An exposed β-strand beside a greasy patch poses a double problem for a binder: the backbone amides need hydrogen-bond partners in the right register, while the nonpolar side chains nearby need to be covered. The RNA-binding protein Hfq, here from the Terrabacteria group, presented such a site, and the starting design was a minibinder of 86 residues. All structures and outcomes below were computed, with a model's judgment of the interface standing in for an experiment.

Target sequence: MARTPTNLQDAVLNQIRKGNIPVTVYLVNGVQLKGVIRAFDNFTVMLEHEGKQLMVYKHAISTVSPMRPVNYLPASANAEQRRPAPAEGPGGG

Starting binder sequence: SNYAYPEVLVNPEGLTKIKSKKRLVSIIERFIDKNKGADEFMRVQFEQLIEYAKEDKLLRDALRTALKNRAGSSSAVREALRRLEQ

A model of the two together, with the target as the first chain:
Amino acid sequence: MARTPTNLQDAVLNQIRKGNIPVTVYLVNGVQLKGVIRAFDNFTVMLEHEGKQLMVYKHAISTVSPMRPVNYLPASANAEQRRPAPAEGPGGG
Amino acid sequence: SNYAYPEVLVNPEGLTKIKSKKRLVSIIERFIDKNKGADEFMRVQFEQLIEYAKEDKLLRDALRTALKNRAGSSSAVREALRRLEQ
């Protein structure tokens, strides 16, 4: 399903999900859950934790911490590199 | 490179439910430390967090403390501290 991310957090979460990158999910109450994000939407994160699928409400989460490197600025980094206005490029100038 | 271990602040509003300044400072400091070198990502997430901190004195105090403790780490942190006072 094509998701139009409304913010950078969702874009990074989607990269984490697509990459099957293991995460630690830190809950507001101090509990930590380790697993793999299988799906998420505006309100929930589906986490595979110890072979079981847990639905965790985003309002119960504080942070999500990936255990492997992630492209953390896919749109912003690309936009900055694209923005020097190379439309004509060196050959046009 | 753009690759890092970005800690994603999924729920800035949820931090208003934490009633321990020590826990809040720890969460925010870890967020900053894990996002070292990812200034643009931090700026976006700080913007959201600052909005909630305007309405919650405990969160605002914790955010100010964490930002001050990490002000030497990046311009994004120093900018967030300046904007918190705005």

The binder laid its extended N-terminal segment along the target's Ser62 to Tyr72. Backbone hydrogen bonds joined binder Asn2, Ala4, Val8 and Val10 to target Tyr72, Val70, Val64 and Ser62, respectively. The binder's third helix faced the target helix bearing Leu8, Gln9 and Val12. Each variant was made from the incumbent, the best design up to that point, and compared with it.

The substitution F41N replaced a phenylalanine in the binder's third helix that lay against target Leu8 and Val12. The variant was less likely to bind, by the model, and could not be placed on the target with confidence. A small polar amide was probably a poor cover for these aliphatic side chains.

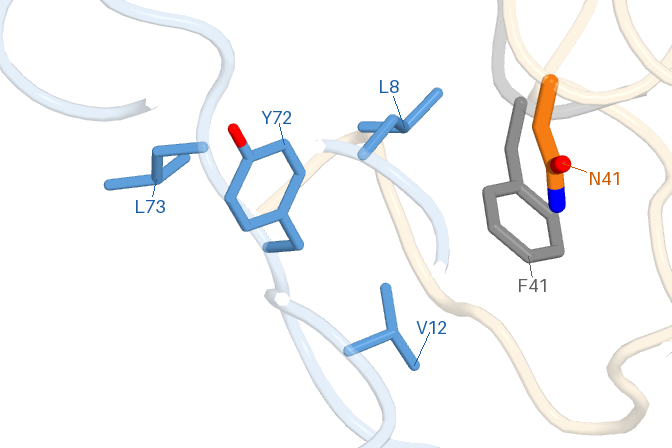
F41N near target Leu8, Val12, Tyr72 and Leu73, with the old side chain in gray, the new one in orange and target residues in blue. In every panel, a dashed line is a polar contact in that particular model; a bond that most other predictions lack is treated as absent in the text.

K34E reversed the charge of a second-helix lysine that only grazed target Ser65. It underperformed in silico. Glu34 found no lasting partner, the binder moved, and the hydrogen bonds from binder Ala4 to target Val70 and binder Glu7 to target Thr63 disappeared. Repulsion between Glu34 and Glu7 was one possible cause, although the contacts did not establish it.

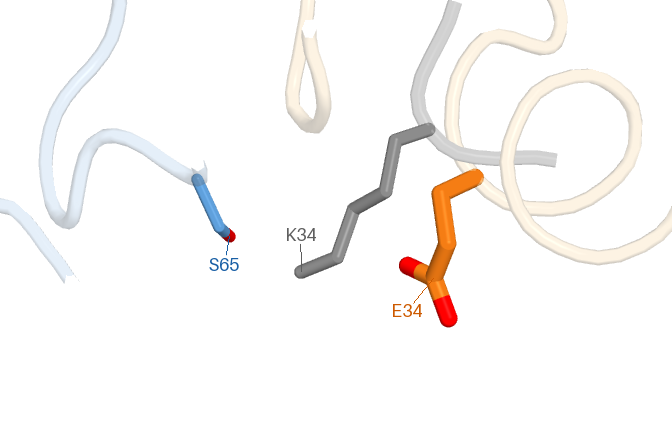
K34E beside target Ser65.

E7D+V8S altered the middle of the extended segment. Glu7 had hydrogen-bonded to target Thr63 and Ser65, while Val8 had paired with the backbone of target Val64 and nestled against Gln9, Val12 and Leu13. The model judged this pair less likely to bind. In a displaced binder, both new residues merely brushed the target around Val64 to Pro66. Aspartate's shorter reach or serine's smaller, polar surface could have been responsible.

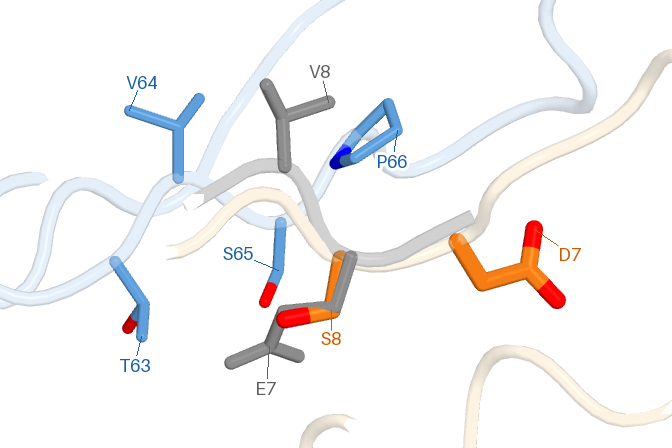
E7D+V8S near target Thr63, Val64, Ser65 and Pro66, with the old binder laid onto the new pose.

In Y3M+Q45A, the residues replaced were a tyrosine resting on target Pro69, Val70 and Asn71 and a glutamine lying against target Gln9. The variant performed about as well as the incumbent in silico and was not kept. Met3 covered the same residues as the tyrosine, whereas Ala45 hardly reached Gln9. Unless opposing effects cancelled, neither the ring nor the glutamine was essential.

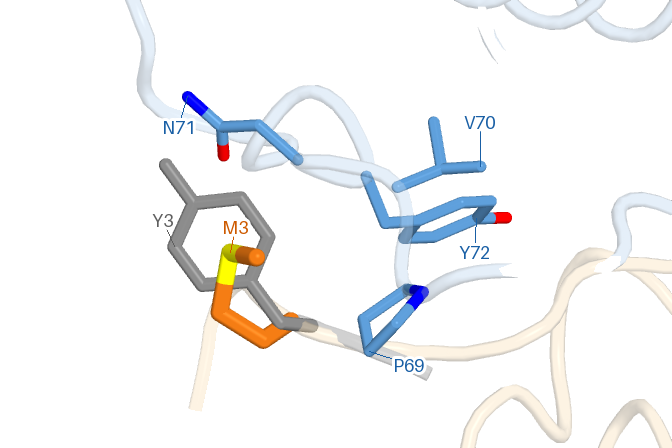
Y3M beside target Pro69, Val70, Asn71 and Tyr72.

A4S+F41R changed Ala4, which paired with the backbone of target Val70 and touched Tyr72, along with Phe41, the cover for target Leu8 and Val12. This variant was far less likely to bind, by the model, which produced no reliable arrangement of the complex. A charge on that nonpolar patch was plausibly costly, in keeping with F41N, but the serine may have contributed too.

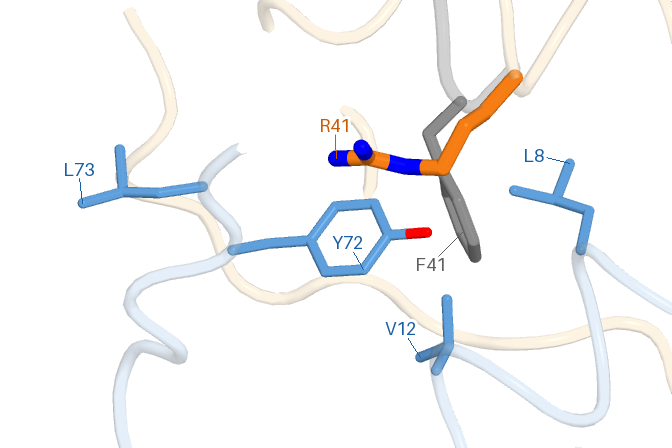
F41R near target Leu8, Val12, Tyr72 and Leu73.

Q45Y put an aromatic ring in place of the glutamine next to target Gln9. The result underperformed in silico, and its position on the target was uncertain. Since alanine had been tolerated here alongside Y3M, crowding by the ring seemed a better explanation than loss of the amide.

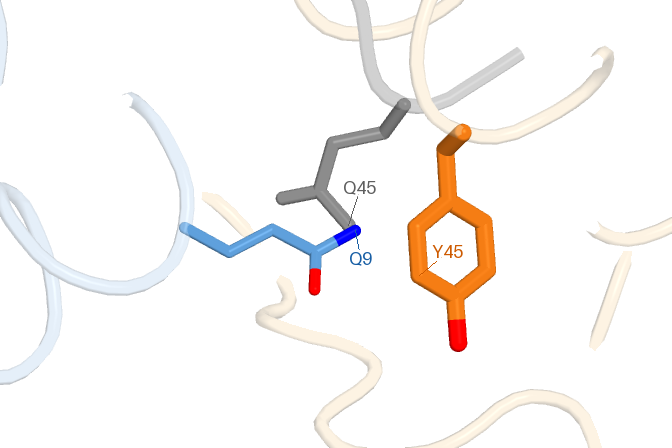
Q45Y beside target Gln9.

D56N removed a negative charge from a binder loop that had no regular contact with the target. By the model, the variant was more likely to bind, and it became the incumbent. Asn56 stayed out of the interface as well, so the contacts did not explain the gain.

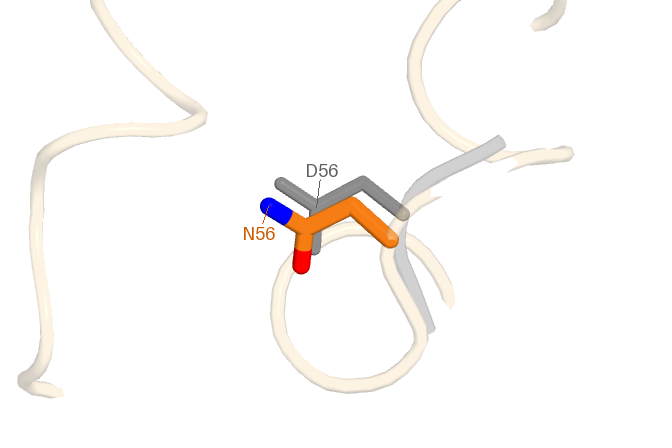
D56N, with no target residue close enough to be drawn.

Y3S+I27D shortened the tyrosine over target Pro69, Val70 and Asn71 and charged a second-helix isoleucine that skimmed target Thr63. The pair underperformed the new incumbent in silico. Asp27 gained a hydrogen bond to target Ser62, but Ser3 kept only a faint touch on Pro69, and the binder shifted, losing the bond from its Ala4 to target Val70. Position 3 may have needed the bulk that methionine preserved, though the aspartate could equally have caused the move.

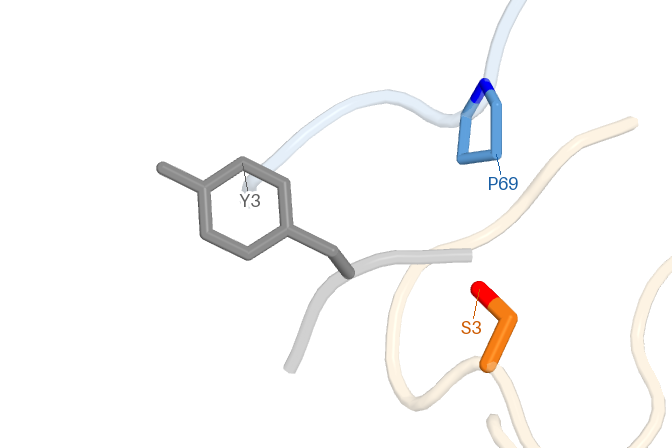
Y3S near target Pro69, with the old binder laid onto the new pose.

E7Y+E40L exchanged two glutamates for less polar residues. Glu7 had hydrogen-bonded to target Thr63 and lain against Ser65, and Glu40 had marginal contact with target Leu8. The predicted chance of binding fell. Leu40 remained marginal, while Tyr7 ended up against target Pro69 in a rearranged complex. Loss of a polar anchor at position 7 was a reasonable suspect, without clearing the leucine.

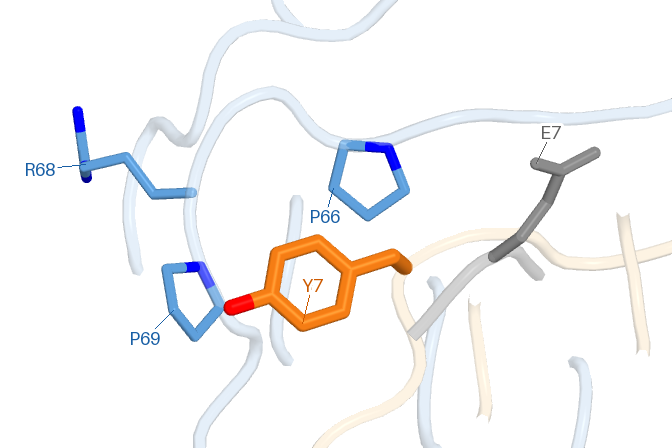
E7Y near target Pro66, Arg68 and Pro69, with the old binder laid onto the new pose.

R30Y replaced a second-helix arginine that leaned on target Tyr26 and hydrogen-bonded to target Thr63. It underperformed by a wide margin in silico. Tyr30 made only glancing contact with Tyr26 and Ser65, the binder moved, and its Glu7 also let go of Thr63. Arginine's long, flexible chain and terminal hydrogen-bond donors apparently served an aromatic and a hydroxyl partner at once, as a rigid ring could not.

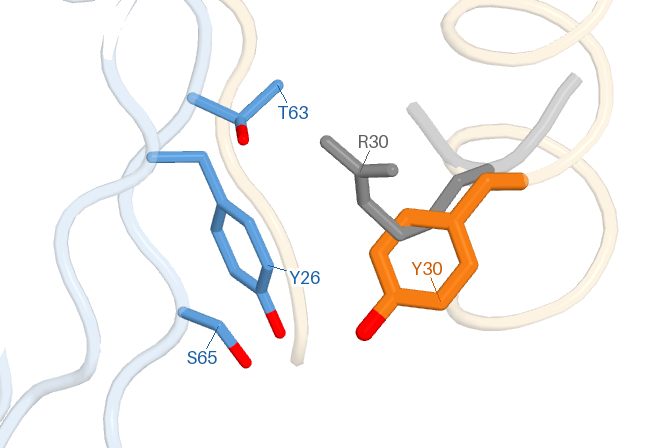
R30Y among target Tyr26, Thr63 and Ser65.

G14M added a side chain to a glycine in the binder's first helix, just within reach of target Val28. The model rated it much less likely to bind and gave no trustworthy placement. There may have been too little room for methionine, or the backbone may have needed a conformation that favors glycine.

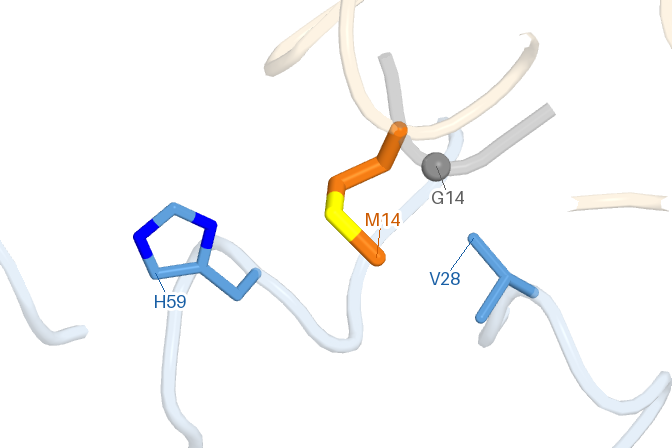
G14M near target Val28 and His59.

L9H changed a leucine of the extended segment that lightly touched target Gln9, Ser62 and Thr63. In silico, it fell short of the incumbent. His9 settled against Gln9 and formed a backbone bond with target Val64, previously the partner of binder Val8, while the bond between binder Ala4 and target Val70 vanished. This suggested a slip in strand register, for which the new contacts did not compensate.

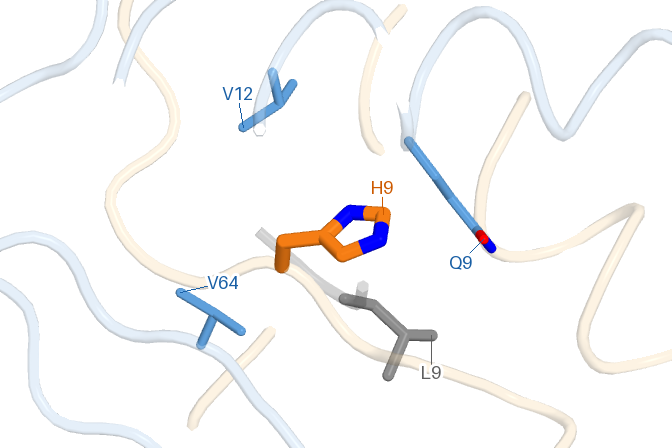
L9H near target Gln9, Val12 and Val64, with the old binder laid onto the new pose.

S1P altered the binder's first residue, which had no consistent partner on the target. The variant came out less likely to bind, by the model. Pro1 had no partner either, and distant binder Gln45 lost its contact with target Gln9. Nothing local accounted for the result.

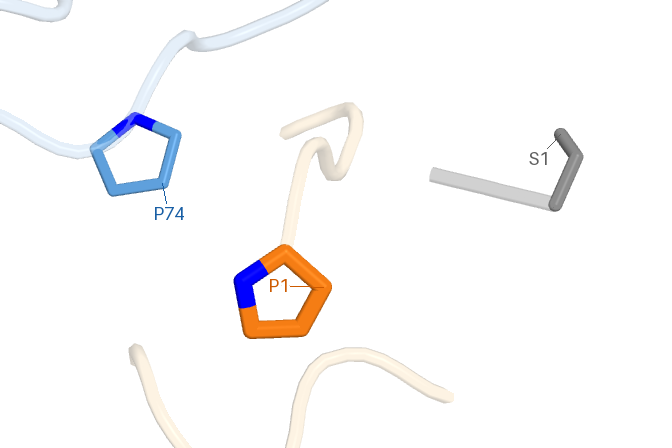
S1P near target Pro74, with the old binder laid onto the new pose.

M42L exchanged a third-helix methionine, itself out of regular contact with the target, for leucine. It outperformed the incumbent in silico and was carried forward together with D56N. Leu42 stayed off the target too, but binder Pro6 gained contact with target Pro66, and binder Glu40 with target Leu73. Leucine may have adjusted the binder's internal packing and so seated its neighbors better.

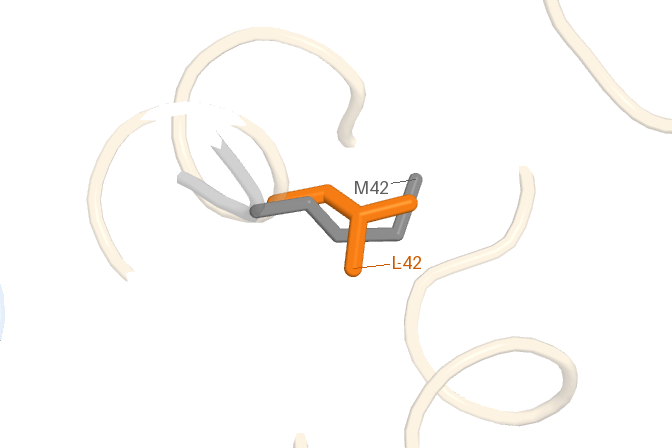
M42L, with no target residue near enough to be shown.

P6Y+Q48S replaced the proline that sat among target Val12, Pro66, Val70 and Tyr72, and the glutamine that hydrogen-bonded to target Gln9. This variant was far more likely to bind, by the model, and took over as the incumbent. Tyr6 lay against Val12, Val70 and Tyr72, while Ser48 had no stable contact, and a few contacts elsewhere were lost. The larger ring may have filled the hydrophobic hollow better, but neither substitution was tested alone, so the credit belonged to the pair.

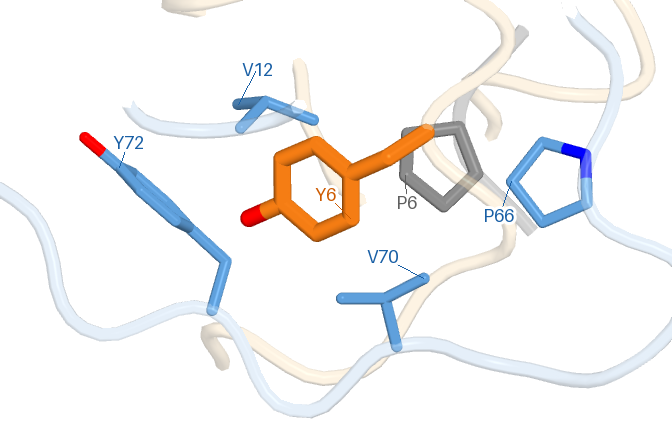
P6Y among target Val12, Pro66, Val70 and Tyr72.

N11F removed an asparagine that hydrogen-bonded to the backbone of target Lys58, His59 and Ile61, and whose own backbone paired with target Ser62. The variant underperformed in silico. Phe11 kept the Ser62 pairing and touched a broad surface, including target Leu13, Ile61 and Val64, but the other hydrogen bonds were gone and the binder shifted. Added nonpolar contact seemingly could not replace an amide matched to exposed backbone groups.

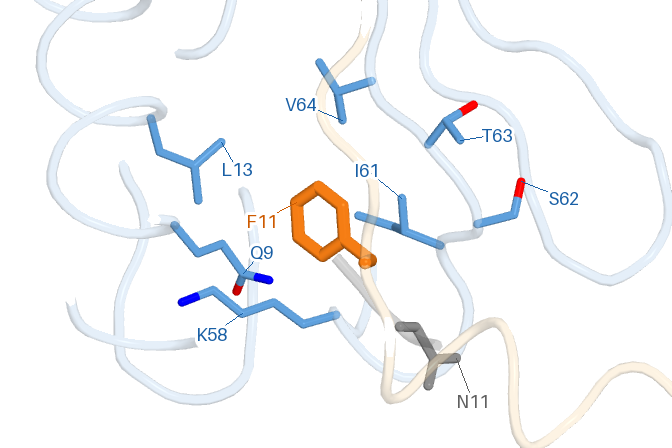
N11F near target Gln9, Leu13, Lys58, Ile61, Ser62, Thr63 and Val64.

G14K placed a long, charged side chain on the glycine at the fringe of target Val28. The computed prospect of binding dropped sharply. Lys14 did lie against Val28, but binder Asn11 lost its hydrogen bond and other contact with target His59. Together with G14M, this suggested that a long side chain here, charged or not, disturbed the neighboring structure.

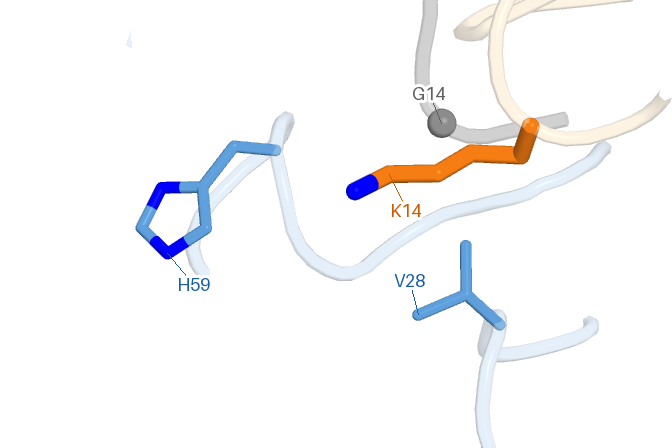
G14K near target Val28 and His59.

E7Y, now on its own, replaced the glutamate that hydrogen-bonded to target Thr63 and Ser65. It greatly underperformed the incumbent in silico. Tyr7 moved to target Val12, Val70 and Tyr72, the hollow that binder Tyr6 had occupied, and hydrogen-bonded to the backbone of Tyr72. Binder Ala4 lost its pairing with target Val70. As in both earlier variants at this position, the binder shifted, suggesting that glutamate helped to hold the register.

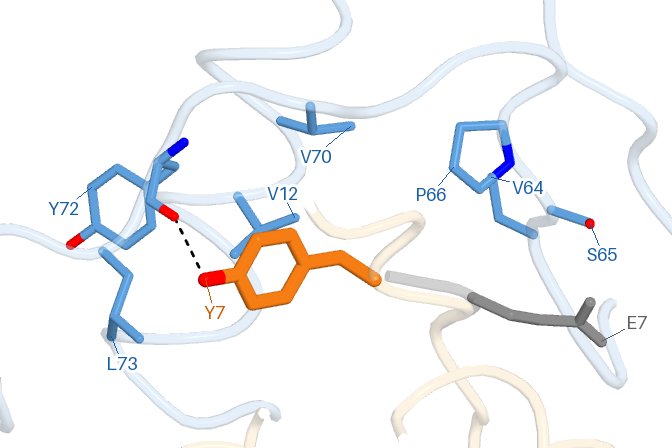
E7Y near target Val12, Val64, Ser65, Pro66, Val70, Tyr72 and Leu73.

The best design overall carried P6Y+M42L+Q48S+D56N. By the model it was far more likely to bind than the starting design, and its interface was predicted with confidence.

Final binder sequence: SNYAYYEVLVNPEGLTKIKSKKRLVSIIERFIDKNKGADEFLRVQFESLIEYAKENKLLRDALRTALKNRAGSSSAVREALRRLEQ

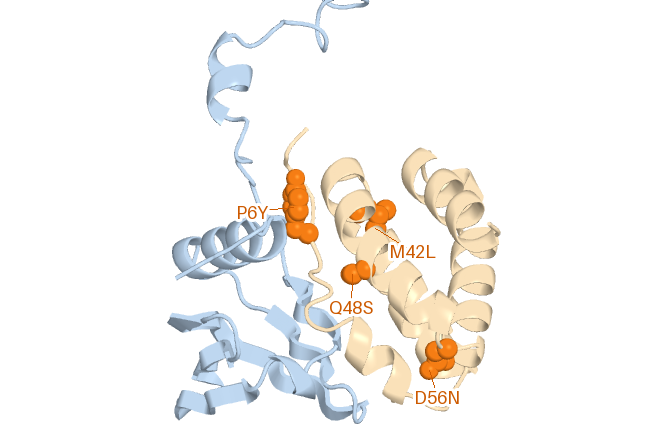
The final complex, with the target in pale blue, the binder in pale orange and the side chains that differ from the start as orange spheres.

The predictions favored, above all, an extended binder segment held in register along target Ser62 to Tyr72. Its polar anchors were Glu7, facing target Thr63 and Ser65, and Asn11, facing the backbone of target Lys58, His59 and Ile61. From the second helix, Arg30 bridged target Tyr26 and Thr63.

Nonpolar surfaces called for nonpolar partners: binder Phe41 over target Leu8 and Val12, binder Val8 by target Leu13, and a sizeable side chain, tyrosine or methionine, at position 3 over target Pro69 to Asn71. Tyr6 in the hollow of target Val12, Val70 and Tyr72 was favored in combination with Ser48. Leu42 and Asn56 helped from outside the interface, for less certain reasons.

The model disfavored aromatic rings in place of the polar anchors or at position 45, polar or charged residues at 41, and long side chains in place of Gly14. New contacts repeatedly failed to pay when they came at the cost of the strand register or its hydrogen bonds.